# Mutations in an antibody Fv against a bacterial Pleckstrin homology domain-containing protein

The target was a bacterial Pleckstrin homology domain-containing protein: MGLLDSLLGNASEVNLEELADELGPILADNEELHLAYKLIRDMFVFTNKRLILIDKQGLTGKKVSYHSIPYKAITHFEVETAGRFDMDSELKLWISGQDKPLVKELKKGTDVVGIQKTIANFML

The starting Fv, numbered sequentially along its heavy (HC) and light (LC) chains, was: VH: EVQLVESGGGLVQPGGSLRLSCAASGFTFVFYYMHWVRQAPGKGLEWVASIIPIIDSTSYADSVKGRFTISADTSKNTAYLQMNSLRAEDTAVYYCARAVAKWKKDKGFVYVIDYWGQGTLVTVSS VL: DIQMTQSPSSLSASVGDRVTITCRASQSIGNRLAWYQQKPGKAPKLLIYSASTLQSGVPSRFSGSRSGTDFTLTISSLQPEDFATYYCQQGSYSTMRMTFGQGTKVEIK

Backbone model:
């Protein structure tokens, strides 16, 4: 067992080697891929330099957004859940220079604790 | 500066147990893949076990599976190797190692050990 | 598992010699191969990764190349500090498994 399957939910389905082939052209030389989380429409990719948000856009989903966020640009974040046993959660990320937070839904089965730890460890 | 410091080696009888520790500093421990690699006297390098500390995902070499357990305490930035049912052939220097998946232009990703500890000796002898 | 067959197991050479060490993978691994140097009583040290990329601080007399599943480490002009044992290594970050070659001991003639 190489990757977290049961604790990350949708994120545990990402094959890092396949992701590396897709991301390679946009990574800096010597950039290190550490973790990736796949959500319903998008993906959080954590490198040693930045968080990359990959999001399918448009009515057909044919446009793909690659949003690179330096960790220092994340000013704070929030995870909201509807209780101790809530299967769904919402992540908000506040980015310096933007008025509204980025909002991402974390589906049932997602390792909400792990995602919070991951963001905090890269941000701080 | 990345540092890995192993401890816990020593002399133990066959069938006995030891717990090795690897104290890490100089990097964000929880995000790196940690490995134990051993080297029997006069022999080559043998991979033993791996862990991704943040998600507690592990992998083991067939020669140690069921007898050894790798673990990590992210609050202490420390990886451990619990070795049970030790045999004479487990005698080796045990290295703690950090690995990275590094992107290299025109080469793709490569998974390599970029830092090693100095090792701790385990001797299994009657 | 992918087997790494390294040759020769040992060689004797003089300062100034060109030294070549070969590693063969049992199946295609692309450029996912690293070379390590180990001196007696010391931990291994990364020399080359991605088959041909020198790690920071490694002298330019070291080079690596690939032809299919055959990988070569070359020392263009052997220096006294190069007498050591060399290992090739492959690994998969999706499975976290890795395999080393058996090692090549480079000895002073």
């Amino acid at each position: 067992m190489g990757l977290l399957d049961s604790l990350l939910g949708n994120a545990s389905e990402v094959n890092l080697e396949e992701l590396a082939d897709e991301l390679g052209p946009i990574l800096a030389d010597n950039e290190e891929l550490h973790l990736a989380y796949k959500l319903i429409r998008d993906m959080f990719v954590f490198t040693n330099k930045r968080l990359i948000l990959i999001d399918k856009q448009g009515l057909t989903g044919k446009k793909v957004s690659y949003h690179s966020i330096p960790y220092k640009a994340i000013t704070h974040f929030e995870v909201e859940t509807a209780g101790r046993f809530d299967m769904d959660s919402e992540l908000k990320l506040w980015i310096s220079g933007q008025d509204k937070p980025l909002v991402k839904e974390l589906k049932k089965g997602t390792d909400v604790v792990g995602i919070q730890k991951t963001i905090a460890n890269f941000m701080l | 500066e990345v540092q890995l410091v192993e401890s816990g080696g020593g002399l133990v009888q066959p069938g006995g147990s030891l717990r090795l520790s690897c104290a890490a500093s100089g990097f964000t421990f929880v995000f790196y893949y940690m490995h134990w690699v051993r080297q029997a006297p006069g022999k080559g390098l043998e991979w033993v076990a791996s862990i991704i500390p943040i998600i507690d995902s592990t992998s083991y070499a067939d020669s140690v599976k069921g007898r050894f357990t790798i673990s990590a305490d992210t609050s202490k930035n420390t990886a451990y190797l619990q070795m049970n049912s030790l045999r004479a052939e487990d005698t080796a220097v045990y290295y703690c190692a950090r690995a990275v998946a590094k992107w290299k232009k025109d080469k793709g990703f490569v998974y390599v050990i970029d830092y090693w500890g100095q090792g701790t000796l385990v001797t299994v002898s009657s | 598992d992918i087997q790494m067959t390294q040759s020769p197991s040992s060689l004797s050479a003089s300062v100034g010699d060109r030294v070549t060490i070969t590693c063969r993978a049992s199946q295609s691994i692309g450029n996912r191969l690293a070379w390590y140097q180990q001196k007696p009583g010391k931990a291994p040290k990364l020399l080359i990764y991605s088959a041909s990329t020198l790690q920071s601080g490694v002298p330019s007399r070291f080079s690596g190349s690939r032809s299919g599943t055959d990988f070569t480490l070359t020392i263009s002009s052997l220096q006294p500090e190069d007498f050591a044992t060399y290992y090739c290594q492959q690994g998969s970050y999706s499975t976290m498994r890795m395999t080393f070659g058996q090692g090549t001991k480079v000895e002073i003639k």

All structures and binding outcomes described here were predicted by computation, and none came from an assay.

## Round 1: HC Lys102 to Arg and LC Tyr93 to Phe

HC Lys102 in CDR-H3 grazed target Glu31 and Glu32, while LC Tyr93 in CDR-L3 rested against target Leu16 and Glu17. With Arg and Phe in their respective places, predicted binding came out stronger than for the starting design, and this variant became the baseline.

HC Arg102 lay against target Asn30 and formed a salt bridge with Glu32. LC Phe93 contacted target Leu16 and Leu33, and its backbone hydrogen-bonded to Glu17. Either the charge pairing or the nonpolar contact could have helped, but the two were not separated.

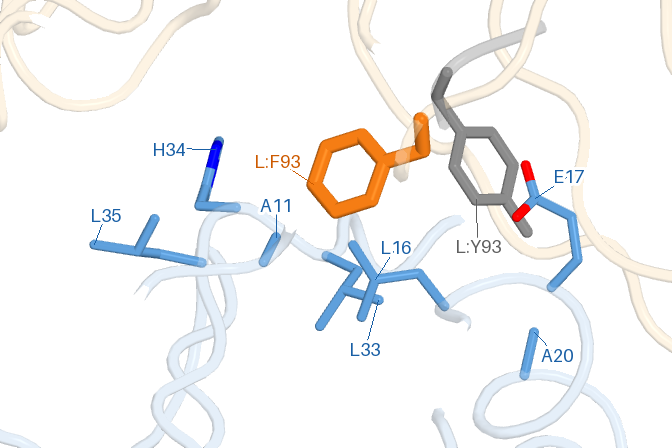
LC Tyr93 (gray) to Phe (orange) is shown with target residues (blue) including Leu16, Glu17 and Leu33. Throughout, dashed lines are the polar contacts of just the one model drawn; the description keeps to bonds found in a majority of the models.

## Round 2: HC Val100 to Arg

HC Val100 in CDR-H3 packed against target Glu32. The Arg substitution greatly reduced predicted affinity and was discarded. No reliable pose emerged, so contacts could not explain the loss. Possibly the long side chain did not fit, despite its complementary charge.

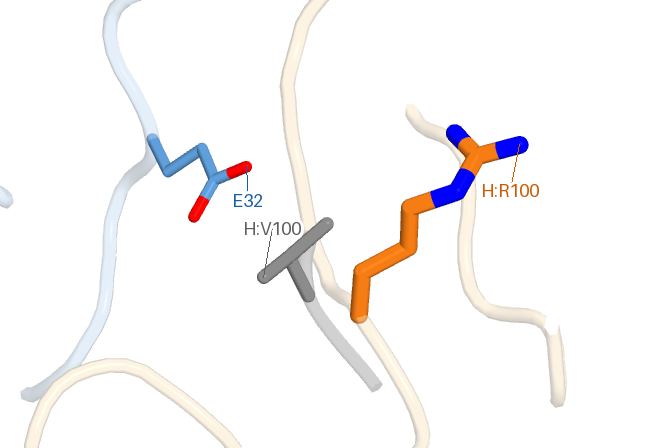
HC Val100 to Arg is shown with target Glu32.

## Round 3: HC Phe109 to His

HC Phe109 in CDR-H3 covered a nonpolar patch of target Ala20, Leu27 and Leu33. Carrying His there, the binder was impaired in modelled binding relative to the baseline, so Phe stayed.

The histidine hydrogen-bonded to target Glu17 and Asp21 and still touched Ala20, but left both leucines. HC Arg102 lost its salt bridge, and HC Trp103 lost its backbone bonds to target Asn30 and Glu31. The new polar contacts apparently could not replace a hydrophobic anchor for the loop.

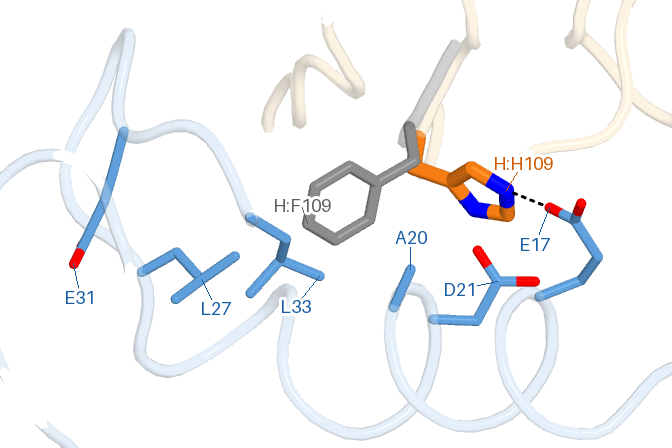
HC Phe109 to His is shown with target Glu17, Ala20, Asp21, Leu27 and Leu33.

## Round 4: HC Ile54 to Tyr

HC Ile54 in CDR-H2 sat against target Thr118 and Asn121. Changing it to Tyr seemed not to matter for predicted binding, and Ile was retained. The ring contacted target Leu35 instead, suggesting an even exchange of packing surfaces.

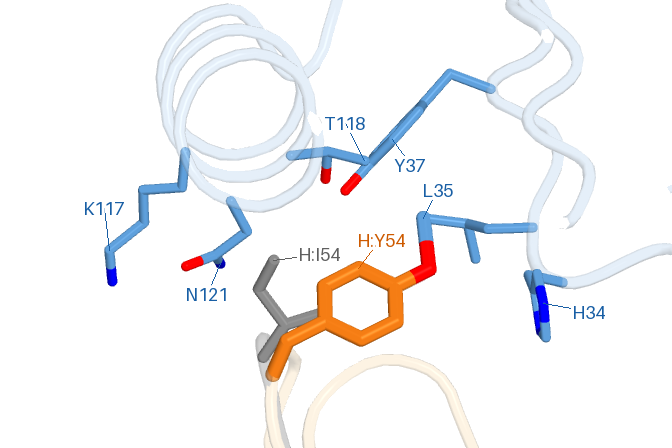
HC Ile54 to Tyr is shown with target Leu35, Thr118 and Asn121.

## Round 5: LC Tyr49 to Ser

The framework residue LC Tyr49 hydrogen-bonded to target Asn30. The Ser variant was predicted to perform better against the target than the baseline, and replaced it.

Serine made no lasting target contact, but HC Ile54 gained packing with target Leu35, as did HC Arg102 with target Glu32. Removing the bulky ring may have let the heavy-chain loops settle more closely.

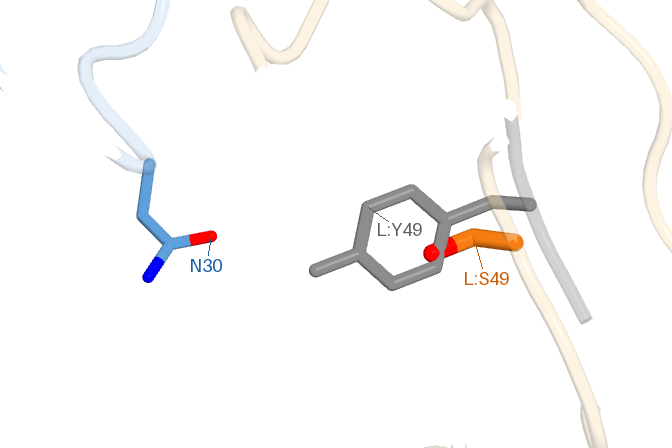
LC Tyr49 to Ser is shown with target Asn30.

## Round 6: HC Tyr32 to Asn

HC Tyr32 in CDR-H1 leaned on target His34. When Asn was tried, modelled binding held steady, and the baseline was kept. Asparagine only brushed that histidine, and a salt bridge between LC Arg32 and target Asp21 disappeared. The aromatic ring therefore seemed dispensable in this setting.

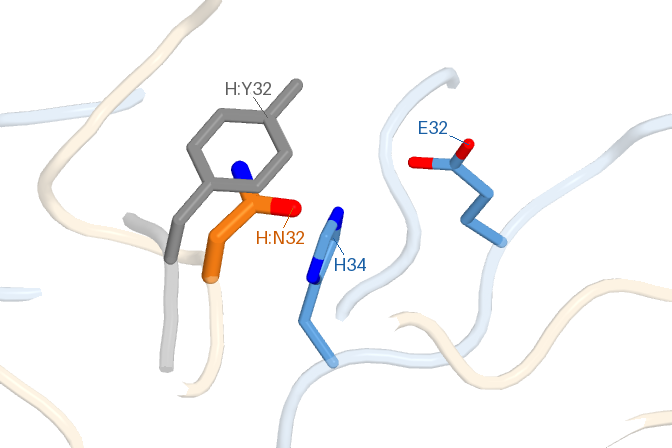
HC Tyr32 to Asn is shown with target Glu32 and His34.

## Round 7: HC Tyr32 to Leu and HC Tyr33 to Leu

Both tyrosines engaged target His34, HC Tyr32 by packing and HC Tyr33 by a hydrogen bond to its backbone. With Leu at both positions, computed binding came out weaker than for the baseline, and the pair was dropped.

HC Leu32 preserved the packing, but HC Leu33 had no stable contact. The pose shifted, and the losses included the backbone bond from HC Phe31 to target His34. Leucine's lack of a hydroxyl at HC position 33 was a plausible cause, though it was not tested alone.

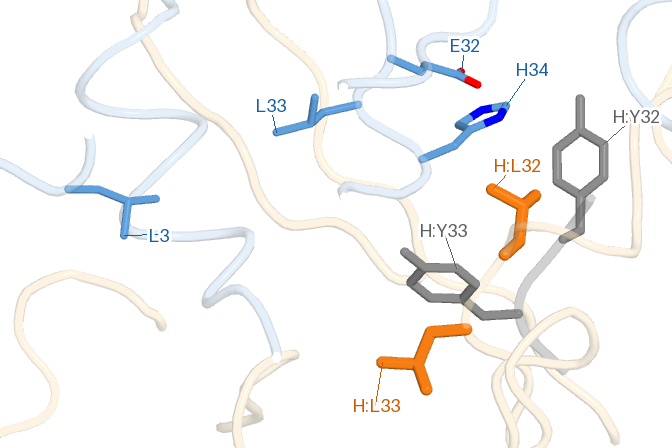
HC Tyr32 to Leu and HC Tyr33 to Leu are shown with target Glu32, Leu33 and His34.

## Round 8: HC Lys105 to Arg

HC Lys105 in CDR-H3 hydrogen-bonded through its backbone to target Asp29. The Arg substitution was neutral for predicted affinity and was not adopted. The bond persisted, as might be expected of a contact that did not use the side chain.

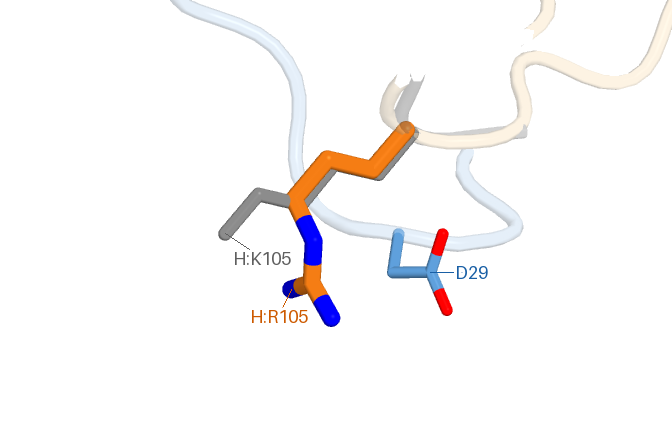
HC Lys105 to Arg is shown with target Asp29.

## Round 9: HC Lys104 to Asn and LC Phe93 to Asn

HC Lys104 in CDR-H3 formed a salt bridge with target Asp29, and LC Phe93 contacted target Glu17, Ala20 and Leu33. Carrying Asn at both sites, the binder was predicted to bind less well than the baseline, which stood.

HC Asn104 only skimmed target Asp29 and Asn30, and LC Asn93 held no consistent contact. The pose moved, taking HC Phe109 off target Leu27 and Leu33. The lost charge, the lost ring or both could have been responsible.

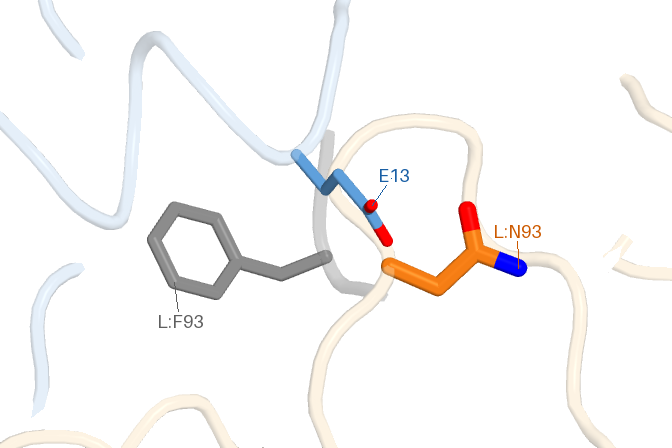
LC Phe93 to Asn is shown with target Glu13, the old binder superimposed on the new pose.

## Round 10: HC Phe31 to Ile

HC Phe31 in CDR-H1 packed against target His34, Asn121 and Phe122, with a backbone hydrogen bond to the histidine. Mutation to Ile seemed to help predicted binding and was carried forward.

Isoleucine kept the bond and the packing with target His34 and Phe122. HC Ile55 now reached target Ala11 and Ser12, although some packing elsewhere was lost. The smaller nonpolar side chain may have allowed neighbouring CDR-H2 to sit closer.

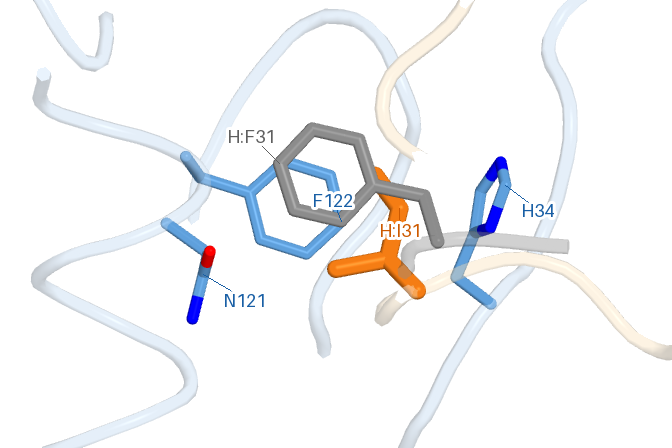
HC Phe31 to Ile is shown with target His34, Asn121 and Phe122.

## Round 11: HC Ile31 to Trp and HC Tyr32 to Ile

HC Ile31 contacted target His34 and Phe122, while HC Tyr32 touched target His34 and now hydrogen-bonded to Glu32. The variant with Trp and Ile, respectively, performed far worse than the baseline in the prediction and was rejected.

Both new residues made only marginal contact with target His34, both hydrogen bonds vanished, and HC Ile55 left target Ala11 and Ser12. Tryptophan may have been too bulky, but its effect could not be separated from its neighbour's.

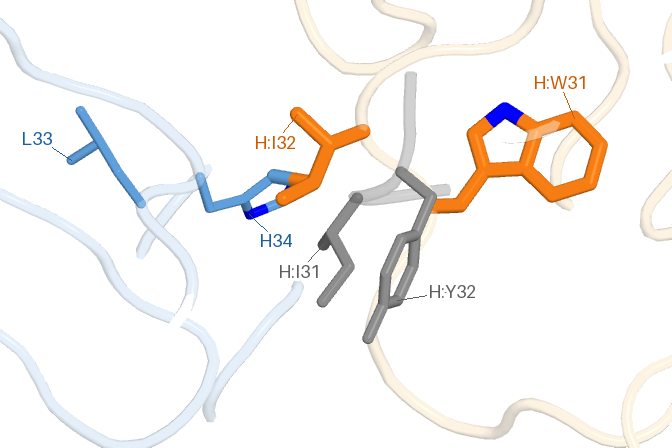
HC Ile31 to Trp and HC Tyr32 to Ile are shown with target Leu33 and His34, the old binder superimposed on the new pose.

## Round 12: HC Lys105 to Tyr

HC Lys105 still held target Asp29 through its backbone. When Tyr was tried, computed binding stayed level, and Lys remained. Tyrosine kept the bond and added packing on the same aspartate, again suggesting that the main chain mattered most here.

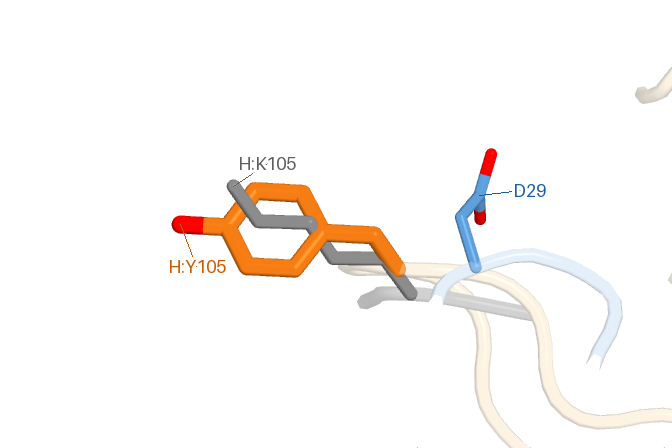
HC Lys105 to Tyr is shown with target Asp29.

## Round 13: HC Tyr32 to Asp

HC Tyr32 hydrogen-bonded to target Glu32 and lay against His34. With Asp, predicted binding came out much weaker than for the baseline, and the mutation was discarded.

Aspartate scarcely reached target His34, and HC Ile55 lost target Ala11 and Ser12. Since the similarly sized Asn had been tolerated, albeit on an earlier baseline, repulsion from target Glu32 was a likelier cause than loss of the ring alone.

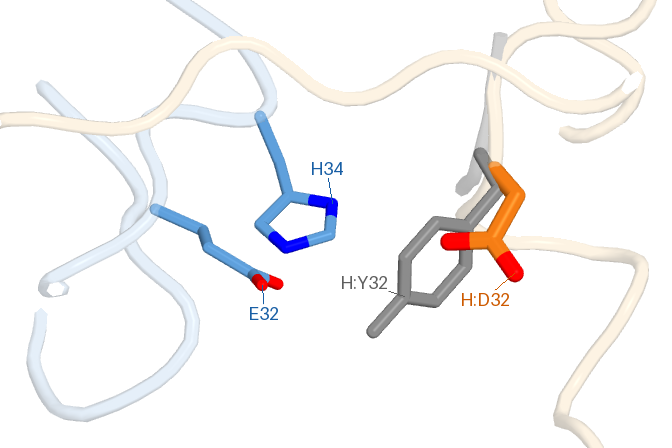
HC Tyr32 to Asp is shown with target Glu32 and His34.

## Round 14: HC Ser57 to Thr

HC Ser57 in CDR-H2 made glancing contact with target Ser12. The Thr substitution left modelled affinity about the same and was not kept. Threonine found no regular partner, consistent with a peripheral position.

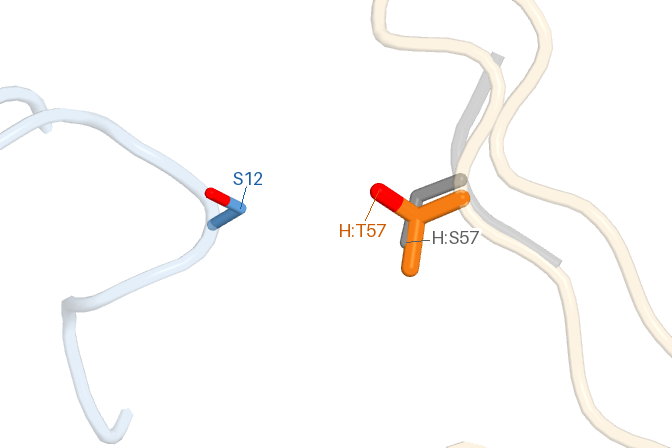
HC Ser57 to Thr is shown with target Ser12.

## Round 15: HC Arg102 to Phe

In this baseline, HC Arg102 rested on target Asn30 without its earlier salt bridge. Carrying Phe, the binder was impaired in predicted binding, so Arg stayed.

The ring packed against target Asn30 and Glu32, while HC Ile55 and LC Ser94 lost packing elsewhere. A positive side chain probably suited this acidic target loop better, even without a fixed ion pair.

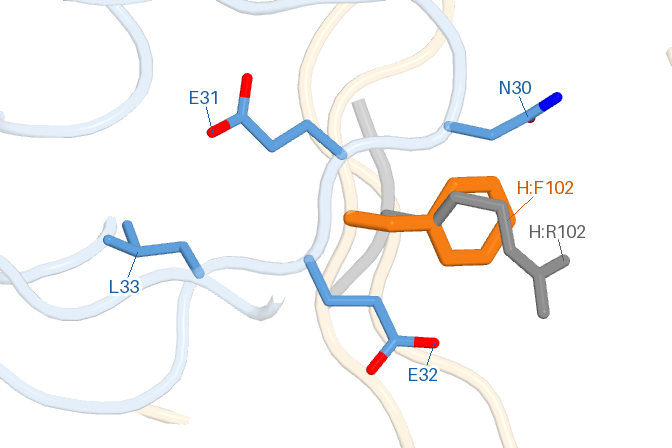
HC Arg102 to Phe is shown with target Asn30, Glu31, Glu32 and Leu33.

## Round 16: HC Ala101 to Leu

HC Ala101 in CDR-H3 shared a backbone-to-backbone hydrogen bond with target Leu33. Mutation to Leu appeared to make little difference to computed binding, and Ala was retained. The leucine kept the bond and added packing on the same residue, perhaps offset by contacts lost at HC Ile55 and LC Ser92.

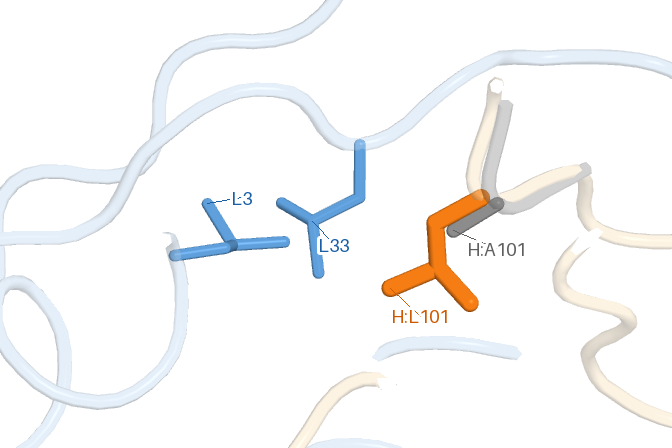
HC Ala101 to Leu is shown with target Leu3 and Leu33.

## Round 17: HC Thr28 to Lys

HC Thr28 in CDR-H1 only just reached target Asn121. The Lys variant was predicted to perform better than the baseline and was adopted.

Lysine hydrogen-bonded to the backbone of target Asn121, Phe122 and Leu124, and HC Ile31 gained packing with target Asn121. The long, positive side chain probably suited the exposed carbonyls at the end of this helix.

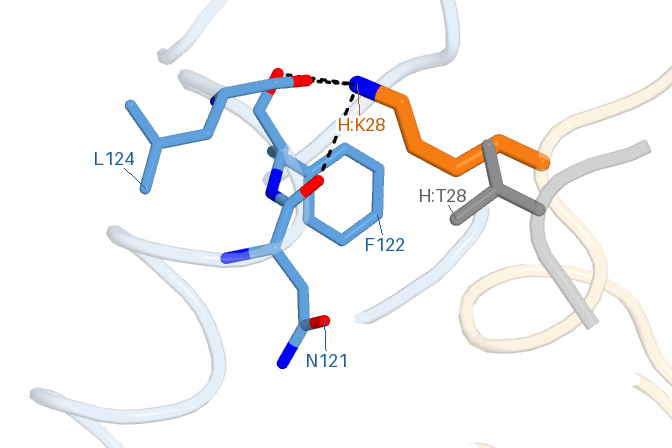
HC Thr28 to Lys is shown with target Asn121, Phe122 and Leu124.

## The combined mutations

The best design combined HC Thr28 to Lys, HC Phe31 to Ile, HC Lys102 to Arg, LC Tyr49 to Ser and LC Tyr93 to Phe. It was predicted to bind far better than the starting Fv, with a confidently modelled interface.

Its sequence was: VH: EVQLVESGGGLVQPGGSLRLSCAASGFKFVIYYMHWVRQAPGKGLEWVASIIPIIDSTSYADSVKGRFTISADTSKNTAYLQMNSLRAEDTAVYYCARAVARWKKDKGFVYVIDYWGQGTLVTVSS VL: DIQMTQSPSSLSASVGDRVTITCRASQSIGNRLAWYQQKPGKAPKLLISSASTLQSGVPSRFSGSRSGTDFTLTISSLQPEDFATYYCQQGSFSTMRMTFGQGTKVEIK

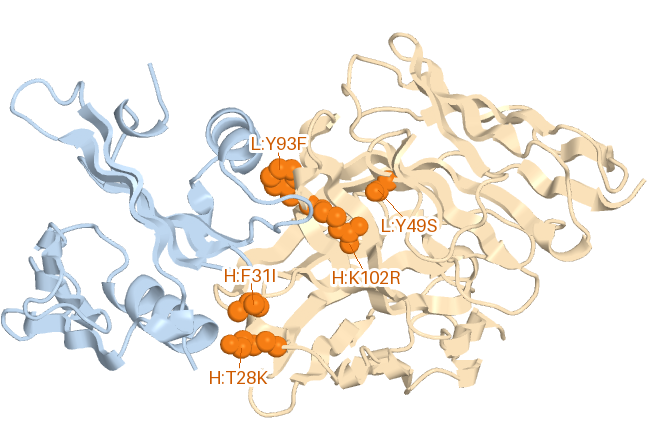
The final complex is shown with the target in pale blue, the binder in pale orange and the mutated side chains as orange spheres.

## What the predictions favored

The modelled interface centred on CDR-H3, where HC Ala101, Trp103 and Lys105 made backbone hydrogen bonds along target Asp29 to Leu33. Beside this acidic loop, the predictions favored Arg over Phe at HC position 102 and, less certainly, Lys at HC 104. They also favored Phe at HC 109 over the target's nonpolar patch, while Phe at LC 93 was supported only by paired mutations.

In CDR-H1, the preference was for Lys at HC 28 to reach the helix end, a moderately sized nonpolar residue at HC 31, and possibly a hydrogen-bonding Tyr at HC 33. Small Ser was preferred to Tyr at LC 49. HC positions 54, 57, 101 and 105 tolerated the replacements tried without benefit.

The predictions argued most strongly against Arg at HC 100, a negative charge at HC 32, and HC Trp31 combined with HC Ile32. They also disfavored trading the hydrophobic packing at HC 109 for hydrogen bonds.